Editing a nanobody against Brevundimonas ParE

The target was the plasmid stabilization system protein ParE from Brevundimonas.

Target sequence: MKVRLSAQARTDLLGHIAWLDDRSPSAADRAEAAIYLAIDLLTLFPLSGSSCADSTRQFPVRFGRDGYVLRYQVMPDHLLVRRIFHSRQERD

Starting nanobody, numbered sequentially along the chain: EVQLVESGGGLVQAGGSLGLSCSASGLISSNAIMGWYRQAPGKQREFVARIFGGFSTKYADTVKGRFTISRDNAKNTVYLQMNSLKPEDTAVYYCSSISALQGEYWGQGTLVTVSS

Backbone model:
């Protein structure tokens, strides 16, 4: 299954990685890898996330104490990652 | 089961170019994280480049602007184009693959020697 990131999801990712990179470049690398591995898993098991509004789903990415949450949508021919939130970030 | 085989290593003069390829056999996710690492004599293995899918790339600072990673999913192959080579790029270059279901795999490496 193909993967696409929305413009906002790309911005979300870059922001999270930049924040970590300022503090620990190795943590930034590991967080990025954890996010992409979660996305890879979702392409194999797209219904693993919890249902949300607007035909979206959410999937937790464990990393450190807090981690991230993927907001995504299963399209007919690809998985669309809509947002990448920090675990305690407000989700709209 | 996945096997990774690097090729394209050899001897090249400083300032020259060299292209490496890594062929993956077996079932590998098109969304696996594919990467290149290198190990110089007496040094620890270090990150060179990584690609997720066909669009998200990352490079070590020491190679930015000179090296390019790319992936051809139809051929199940990852490439590393190395330009403006320096003697300090001399190392054994390793291909890696990381995926959610299959875990982490490494190739046996290909030697790149850059002479001054």
């Amino acid at each position: 299954m193909k993967v696409r990131l929305s413009a906002q999801a790309r911005t979300d990712l870059l922001g999270h990685i930049a924040w970590l990179d300022d503090r620990s470049p190795s943590a930034a690398d590991r967080a990025e890898a954890a996010i992409y591995l979660a996305i890879d898993l979702l392409t194999l098991f797209p219904l693993s996330g919890s249902s949300c509004a607007d035909s979206t789903r959410q999937f937790p990415v464990r990393f450190g104490r807090d981690g991230y949450v993927l907001r995504y949508q299963v399209m007919p021919d690809h998985l669309l990652v809509r947002r990448i939130f920090h675990s305690r970030q407000e989700r709209d | 089961e996945v096997q990774l085989v690097e090729s394209g290593g050899g001897l090249v003069q400083a300032g020259g170019s060299l292209g490496l390829s890594c062929s993956a056999s077996g079932l590998i996710s098109s969304n696996a994280i594919m990467g290149w690492y290198r190990q110089a004599p007496g040094k620890q293995r270090e990150f060179v480049a990584r690609i997720f899918g066909g669009f998200s790339t990352k490079y070590a600072d020491t190679v930015k602007g000179r090296f390019t990673i790319s992936r051809d999913n139809a051929k199940n192959t990852v490439y590393l184009q190395m330009n403006s080579l320096k003697p300090e790029d001399t190392a054994v270059y390793y291909c890696s693959s990381i995926s959610a279901l299959q875990g982490e795999y490494w190739g046996q490496g290909t030697l790149v020697t850059v002479s001054s």

All structures and binding effects described here were predicted by computation, and none was measured.

When Asn31Arg was introduced into CDR1 of the starting design, predicted binding was greatly weakened. The binder's Asn31 had hydrogen-bonded to the target's Thr43 and the backbone of Met1 while resting against Asp40. The candidate could not be placed reliably on the target, so its new contacts were unknown. Arginine may have been too long for a site where a short amide reached both partners.

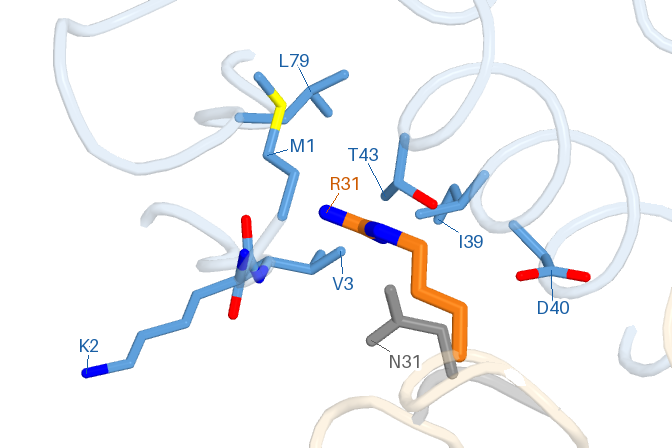
Asn31Arg is laid onto the earlier pose near the target's Met1, Asp40 and Thr43, with the old side chain gray, the new one orange and target residues blue. Here and below, any dashes link polar atoms that lie close in one sampled model; some don't hold up in repeat predictions, and the text doesn't count them.

For the binder carrying Ala100His in CDR3, predicted association was strongly disfavored relative to the starting design. Ala100 had lain against the target's Leu41 and hydrogen-bonded through its backbone to Asp40. No dependable model of the complex emerged with histidine. A backbone bond requires the chains to approach closely, which probably left little room for a ring.

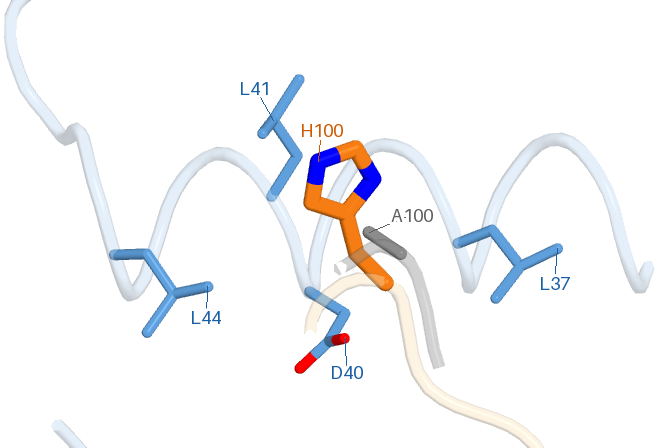
Ala100His is shown with the target's Leu37, Asp40, Leu41 and Leu44.

According to the prediction, Ser99Arg made the binder worse at holding the target. Serine at this CDR3 position had only grazed the target's Leu37 and Asp40, whereas arginine formed a salt bridge with Asp40. The binder's Ala100 gained packing against Asp40, and its Leu101 gained Leu41 but lost Leu44. This rearrangement may have cost more than the charge pair supplied, and the starting design remained the current lead.

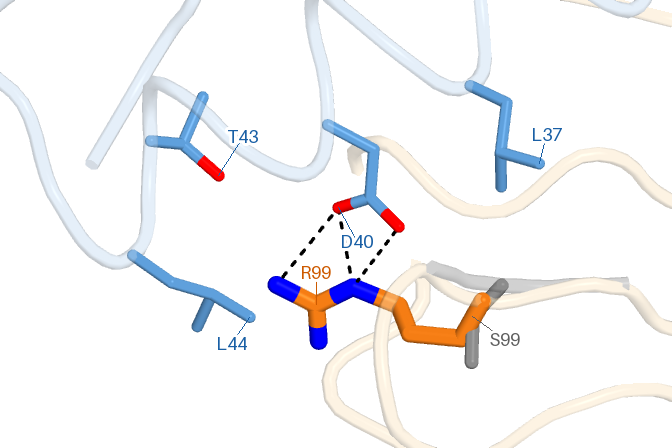
Ser99Arg is shown with the target's Leu37, Asp40, Thr43 and Leu44.

The next candidate, Ser56Phe in CDR2, was predicted to bind more tightly than the current lead. Serine had touched the target's Tyr36 and formed a hydrogen bond with it. Phenylalanine gave up that bond but packed against Leu5, Arg10 and Leu13 as well as Tyr36. Covering this largely nonpolar patch between strand and helices was apparently worth more than the polar contact. The candidate became the current lead.

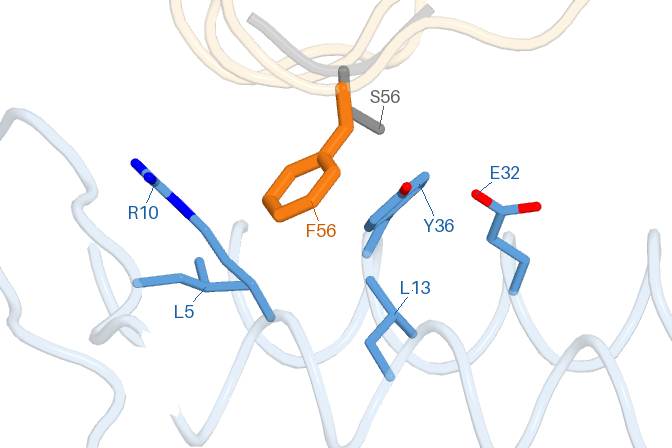
Ser56Phe is shown with the target's Leu5, Arg10, Leu13 and Tyr36.

Carrying Ile98Arg in CDR3, the binder was essentially unchanged in predicted binding. Both side chains lay against the target's Leu37, arginine presumably using the hydrocarbon portion of its chain. The new charge formed no salt bridge, and the binder's Phe56 lost contact with the target's Leu13. The edit was not carried forward.

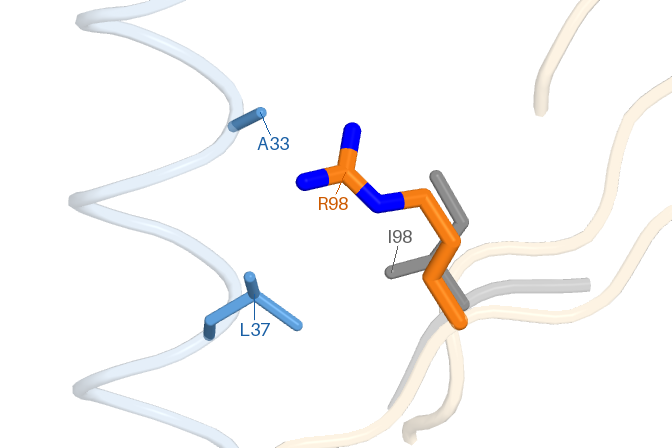
Ile98Arg is shown with the target's Ala33 and Leu37.

When Phe56Leu was introduced into the current lead, computed binding improved. Leucine kept the contacts with the target's Leu5 and Tyr36 but gave up those with Arg10 and Leu13, while the binder's neighboring Phe55 settled against Arg10. The smaller hydrophobic side chain may have let the two CDR2 residues share the surface more comfortably. This candidate became the current lead.

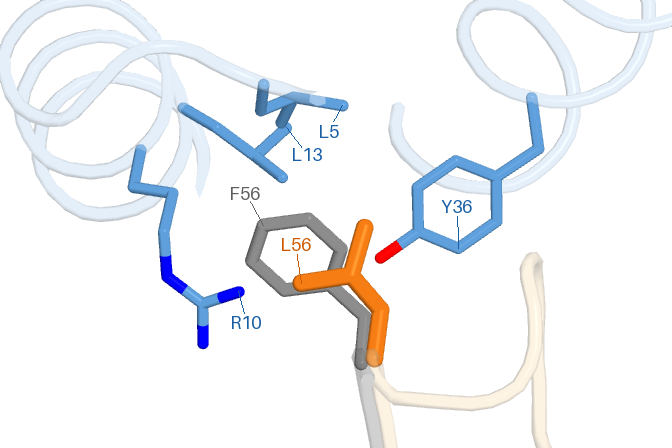
Phe56Leu is shown with the target's Leu5, Arg10, Leu13 and Tyr36.

For the candidate with Gly54Asp, modelled association was disfavored relative to the current lead. Neither residue at this CDR2 position made lasting contact with the target, but the binder's Leu56 lost its packing against the target's Leu5. Glycine permits backbone angles that are costly for other residues, so aspartate may have acted indirectly by reshaping the loop. Gly54 was retained.

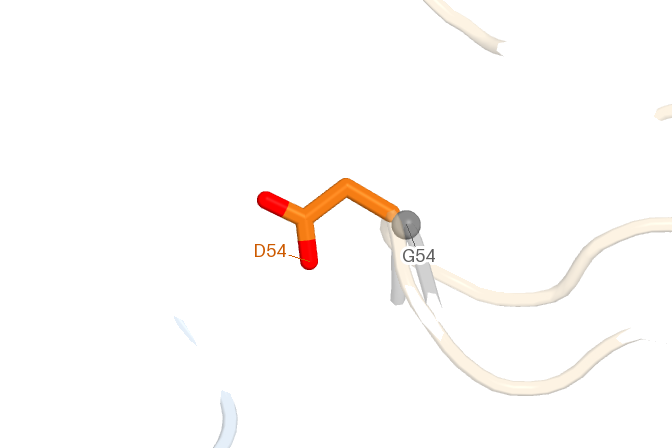
Gly54Asp is shown with no target residue near enough to be drawn.

According to the prediction, Leu101Phe in CDR3 left the binder worse at holding the target. Leucine had rested on the target's Leu44 and Phe45, and phenylalanine kept both contacts while also reaching Leu41. The contacts did not explain the decline, although a rigid ring may have fitted this hydrophobic surface less well. Leu101 stayed in place.

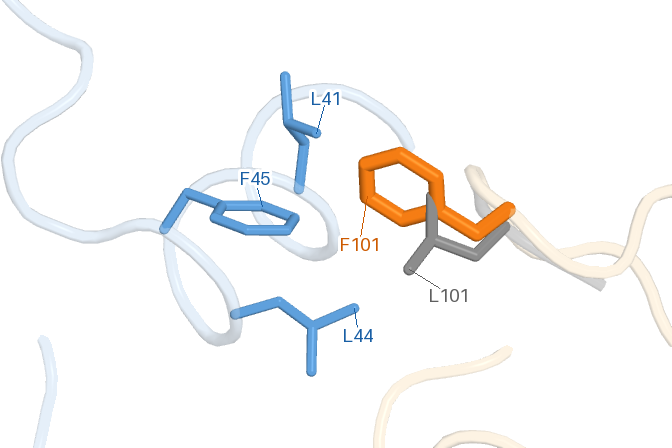
Leu101Phe is shown with the target's Leu41, Leu44 and Phe45.

Gly53Ala in CDR2 was evaluated next and gave a tighter predicted binder than the current lead. Glycine had made no persistent contact, whereas the methyl group of alanine packed against Val3 on the target's strand. The binder's Arg50 also gained packing against the target's Glu32. A small nonpolar addition plausibly filled an empty space and may have steadied the loop. The edit joined Leu56 in the current lead.

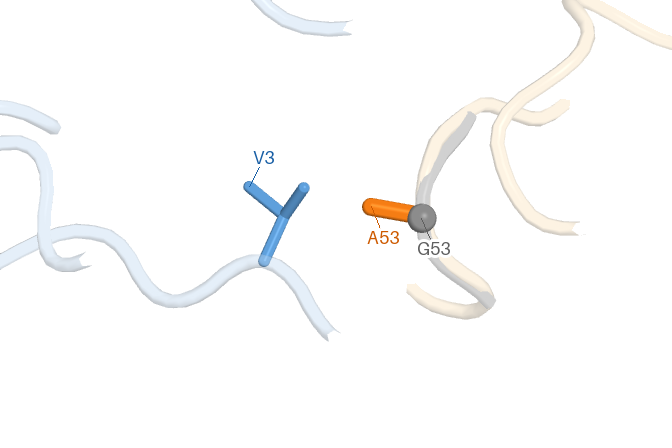
Gly53Ala is shown with the target's Val3.

Carrying Ile33Thr in CDR1, the binder was severely impaired in predicted binding. Isoleucine had covered Ala33, Tyr36 and Leu37 along one face of a target helix. Threonine merely brushed Tyr36, and the binder's Arg50 lost its packing against the target's Glu32. Although also branched, threonine is shorter and more polar, and it probably left this hydrophobic face poorly covered.

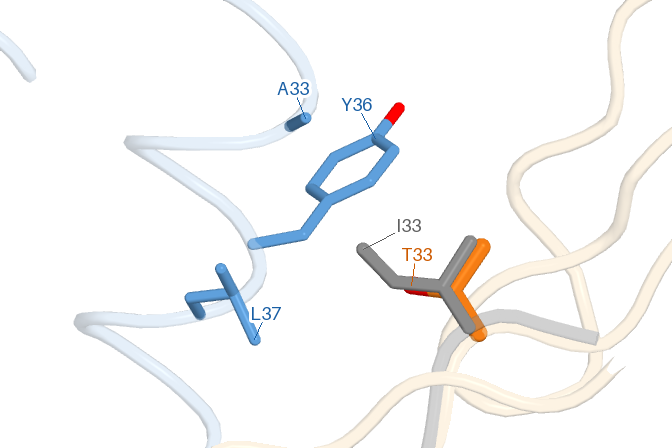
Ile33Thr is shown with the target's Ala33, Tyr36 and Leu37.

When Ala100Leu was introduced into the current lead, predicted binding fell sharply. Like alanine, leucine touched the target's Leu41 and made the backbone hydrogen bond to Asp40, so the contacts offered no explanation. Together with the histidine result, however, this suggested a limit on size at position 100, whether the side chain was polar or hydrophobic.

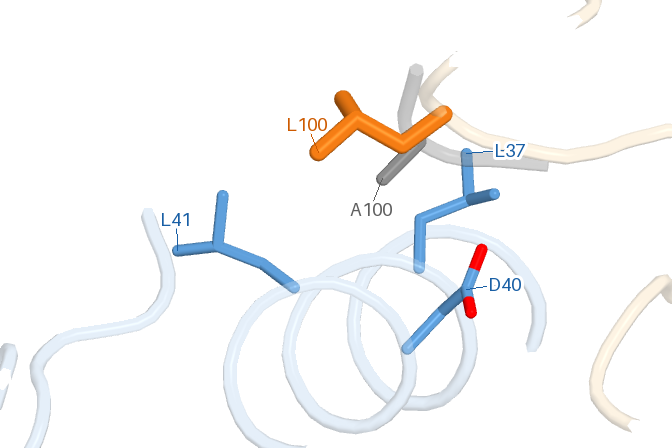
Ala100Leu is shown with the target's Leu37, Asp40 and Leu41.

With Ile33Ser, computed association was strongly disfavored relative to the current lead. Serine lost the target's Ala33 and Leu37 and scarcely reached Tyr36. Elsewhere, the binder's Phe47 met the target's Asp29, its Arg50 met Tyr36, and its Lys58 formed a salt bridge with Asp21. Packing was lost between the binder's Asn31, Arg50 and Ala53 and the target's Asp40, Glu32 and Val3, respectively. As with threonine, the likely cause was the loss of hydrophobic bulk, for which the new contacts did not compensate.

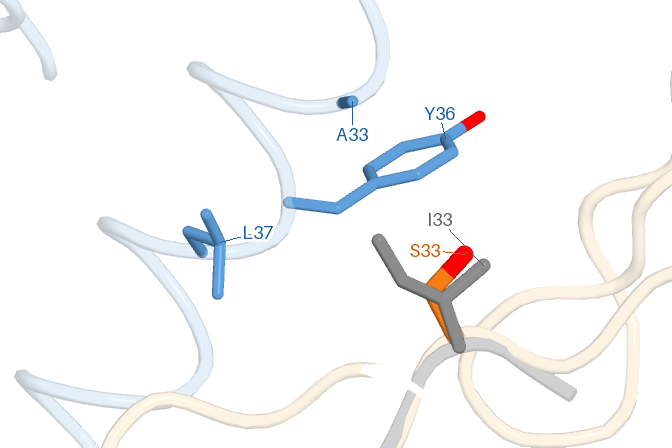
Ile33Ser is shown with the target's Ala33, Tyr36 and Leu37.

According to the prediction, Phe52Val in CDR2 made the binder much worse at holding the target. The phenylalanine ring had spanned the target's Tyr36 and Ile39, but valine reached only Tyr36. The binder's Arg50, Ala53 and Leu56 also lost their packing against the target's Glu32, Val3 and Leu5, respectively. The large ring thus appeared to seat the surrounding loop as well as make contacts of its own, and it was retained.

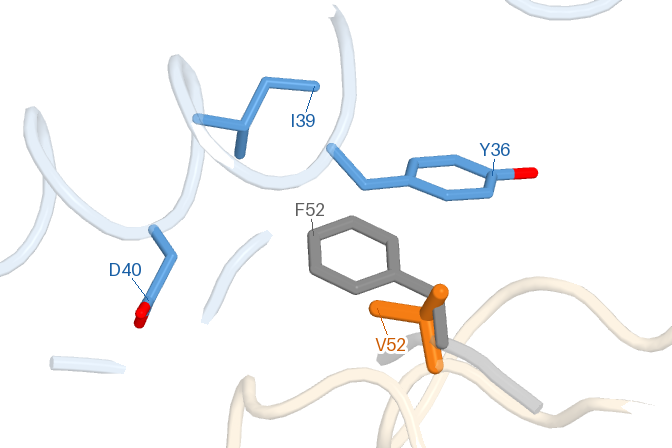
Phe52Val is shown with the target's Tyr36, Ile39 and Asp40.

The candidate with Ile98Gln was predicted to bind about as tightly as the current lead. Glutamine lay against the target's Leu37 just as isoleucine had. Since arginine had also been tolerated, this contact seemed to be one that quite different side chains could supply. Ile98 was kept.

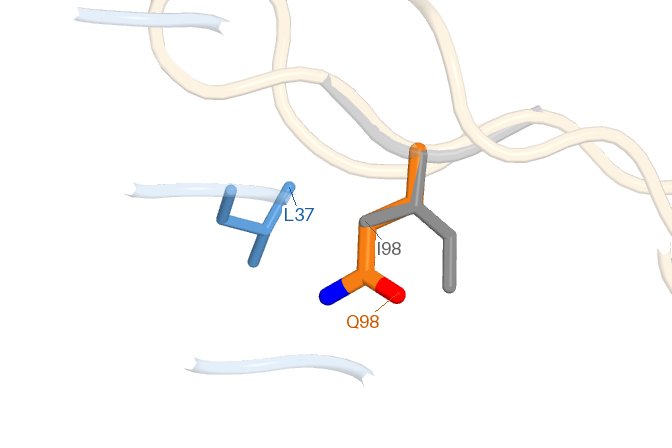
Ile98Gln is shown with the target's Leu37.

Carrying Leu56Phe, the binder was impaired in modelled binding relative to the current lead. In that lead, which now included Ala53, leucine touched the target's Leu5, Leu13 and Tyr36. Phenylalanine exchanged Leu13 for Arg10, and the binder's Ala53 lost contact with the target's Val3. Leucine was therefore preferred both with and without Ala53, perhaps because the ring crowded its CDR2 neighbors, and it was retained.

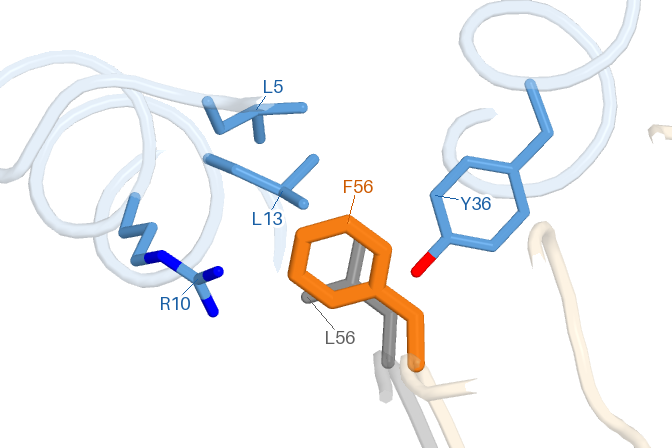
Leu56Phe is shown with the target's Leu5, Arg10, Leu13 and Tyr36.

When Phe55Tyr was introduced into CDR2 of the current lead, predicted binding was left essentially unchanged. Phenylalanine had packed against the target's Arg10, whereas tyrosine instead formed a hydrogen bond to the backbone of Leu5. The two interactions appeared to be of similar value, and the edit was not adopted.

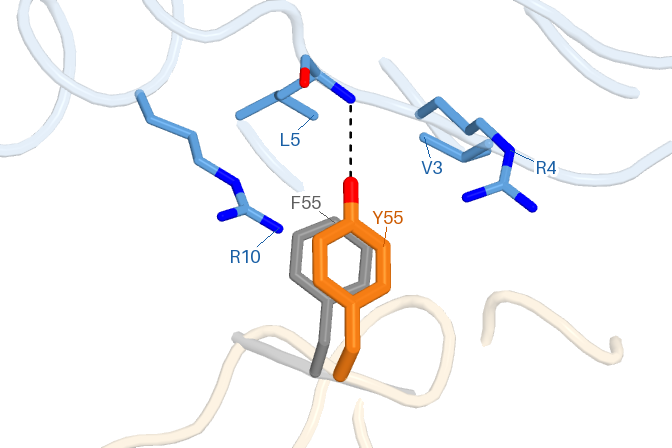
Phe55Tyr is shown with the target's Val3, Arg4, Leu5 and Arg10.

The best design overall carried Gly53Ala/Ser56Leu, with position 56 reached by way of phenylalanine. It was predicted to bind far better than the starting nanobody, although confidence in its modelled interface was only moderate.

Final sequence: EVQLVESGGGLVQAGGSLGLSCSASGLISSNAIMGWYRQAPGKQREFVARIFAGFLTKYADTVKGRFTISRDNAKNTVYLQMNSLKPEDTAVYYCSSISALQGEYWGQGTLVTVSS

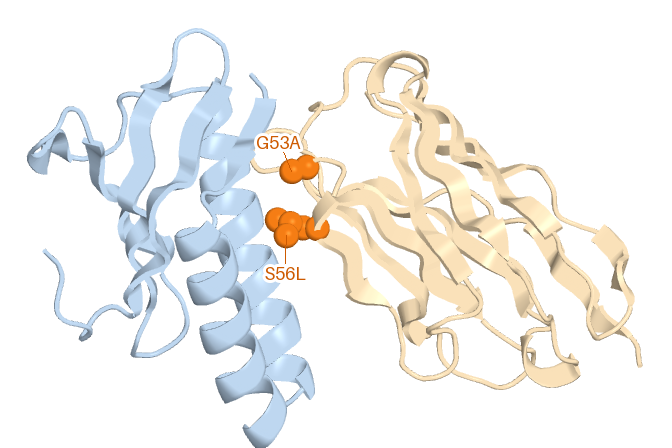
The final complex is shown with the target pale blue, the binder pale orange and the side chains changed from the start as orange spheres.

The predictions favored a binder that covered the target's helical face from Ala33 to Leu44 with well-fitted hydrophobic side chains. The binder's Ile33 lay over Ala33, Tyr36 and Leu37, its Phe52 over Tyr36 and Ile39, and its Leu101 over Leu44 and Phe45. The gains came from extending nonpolar contact toward the target's strand, with alanine at binder position 53 against Val3 and leucine at 56 against Leu5, Leu13 and Tyr36. Around this core, the binder's Asn31 hydrogen-bonded to the target's Met1 and Thr43, and Ser29 and the backbone of Ala100 bonded to Asp40. The binder's Arg50 paired with the target's Glu32, and its Lys58 with Asp29 and Glu32, although positions 29, 50 and 58 were never varied.

Binder position 98 accepted isoleucine, arginine or glutamine, and position 55 either phenylalanine or tyrosine. The predictions argued most strongly against small polar residues at 33, a smaller side chain at 52, arginine at 31 and added bulk at 100. They also disfavored aspartate at 54, arginine at 99 and phenylalanine in place of leucine at 56 or 101. On this target, they favored side chains sized to their sites, and an extra contact or salt bridge alone did not ensure tighter predicted binding.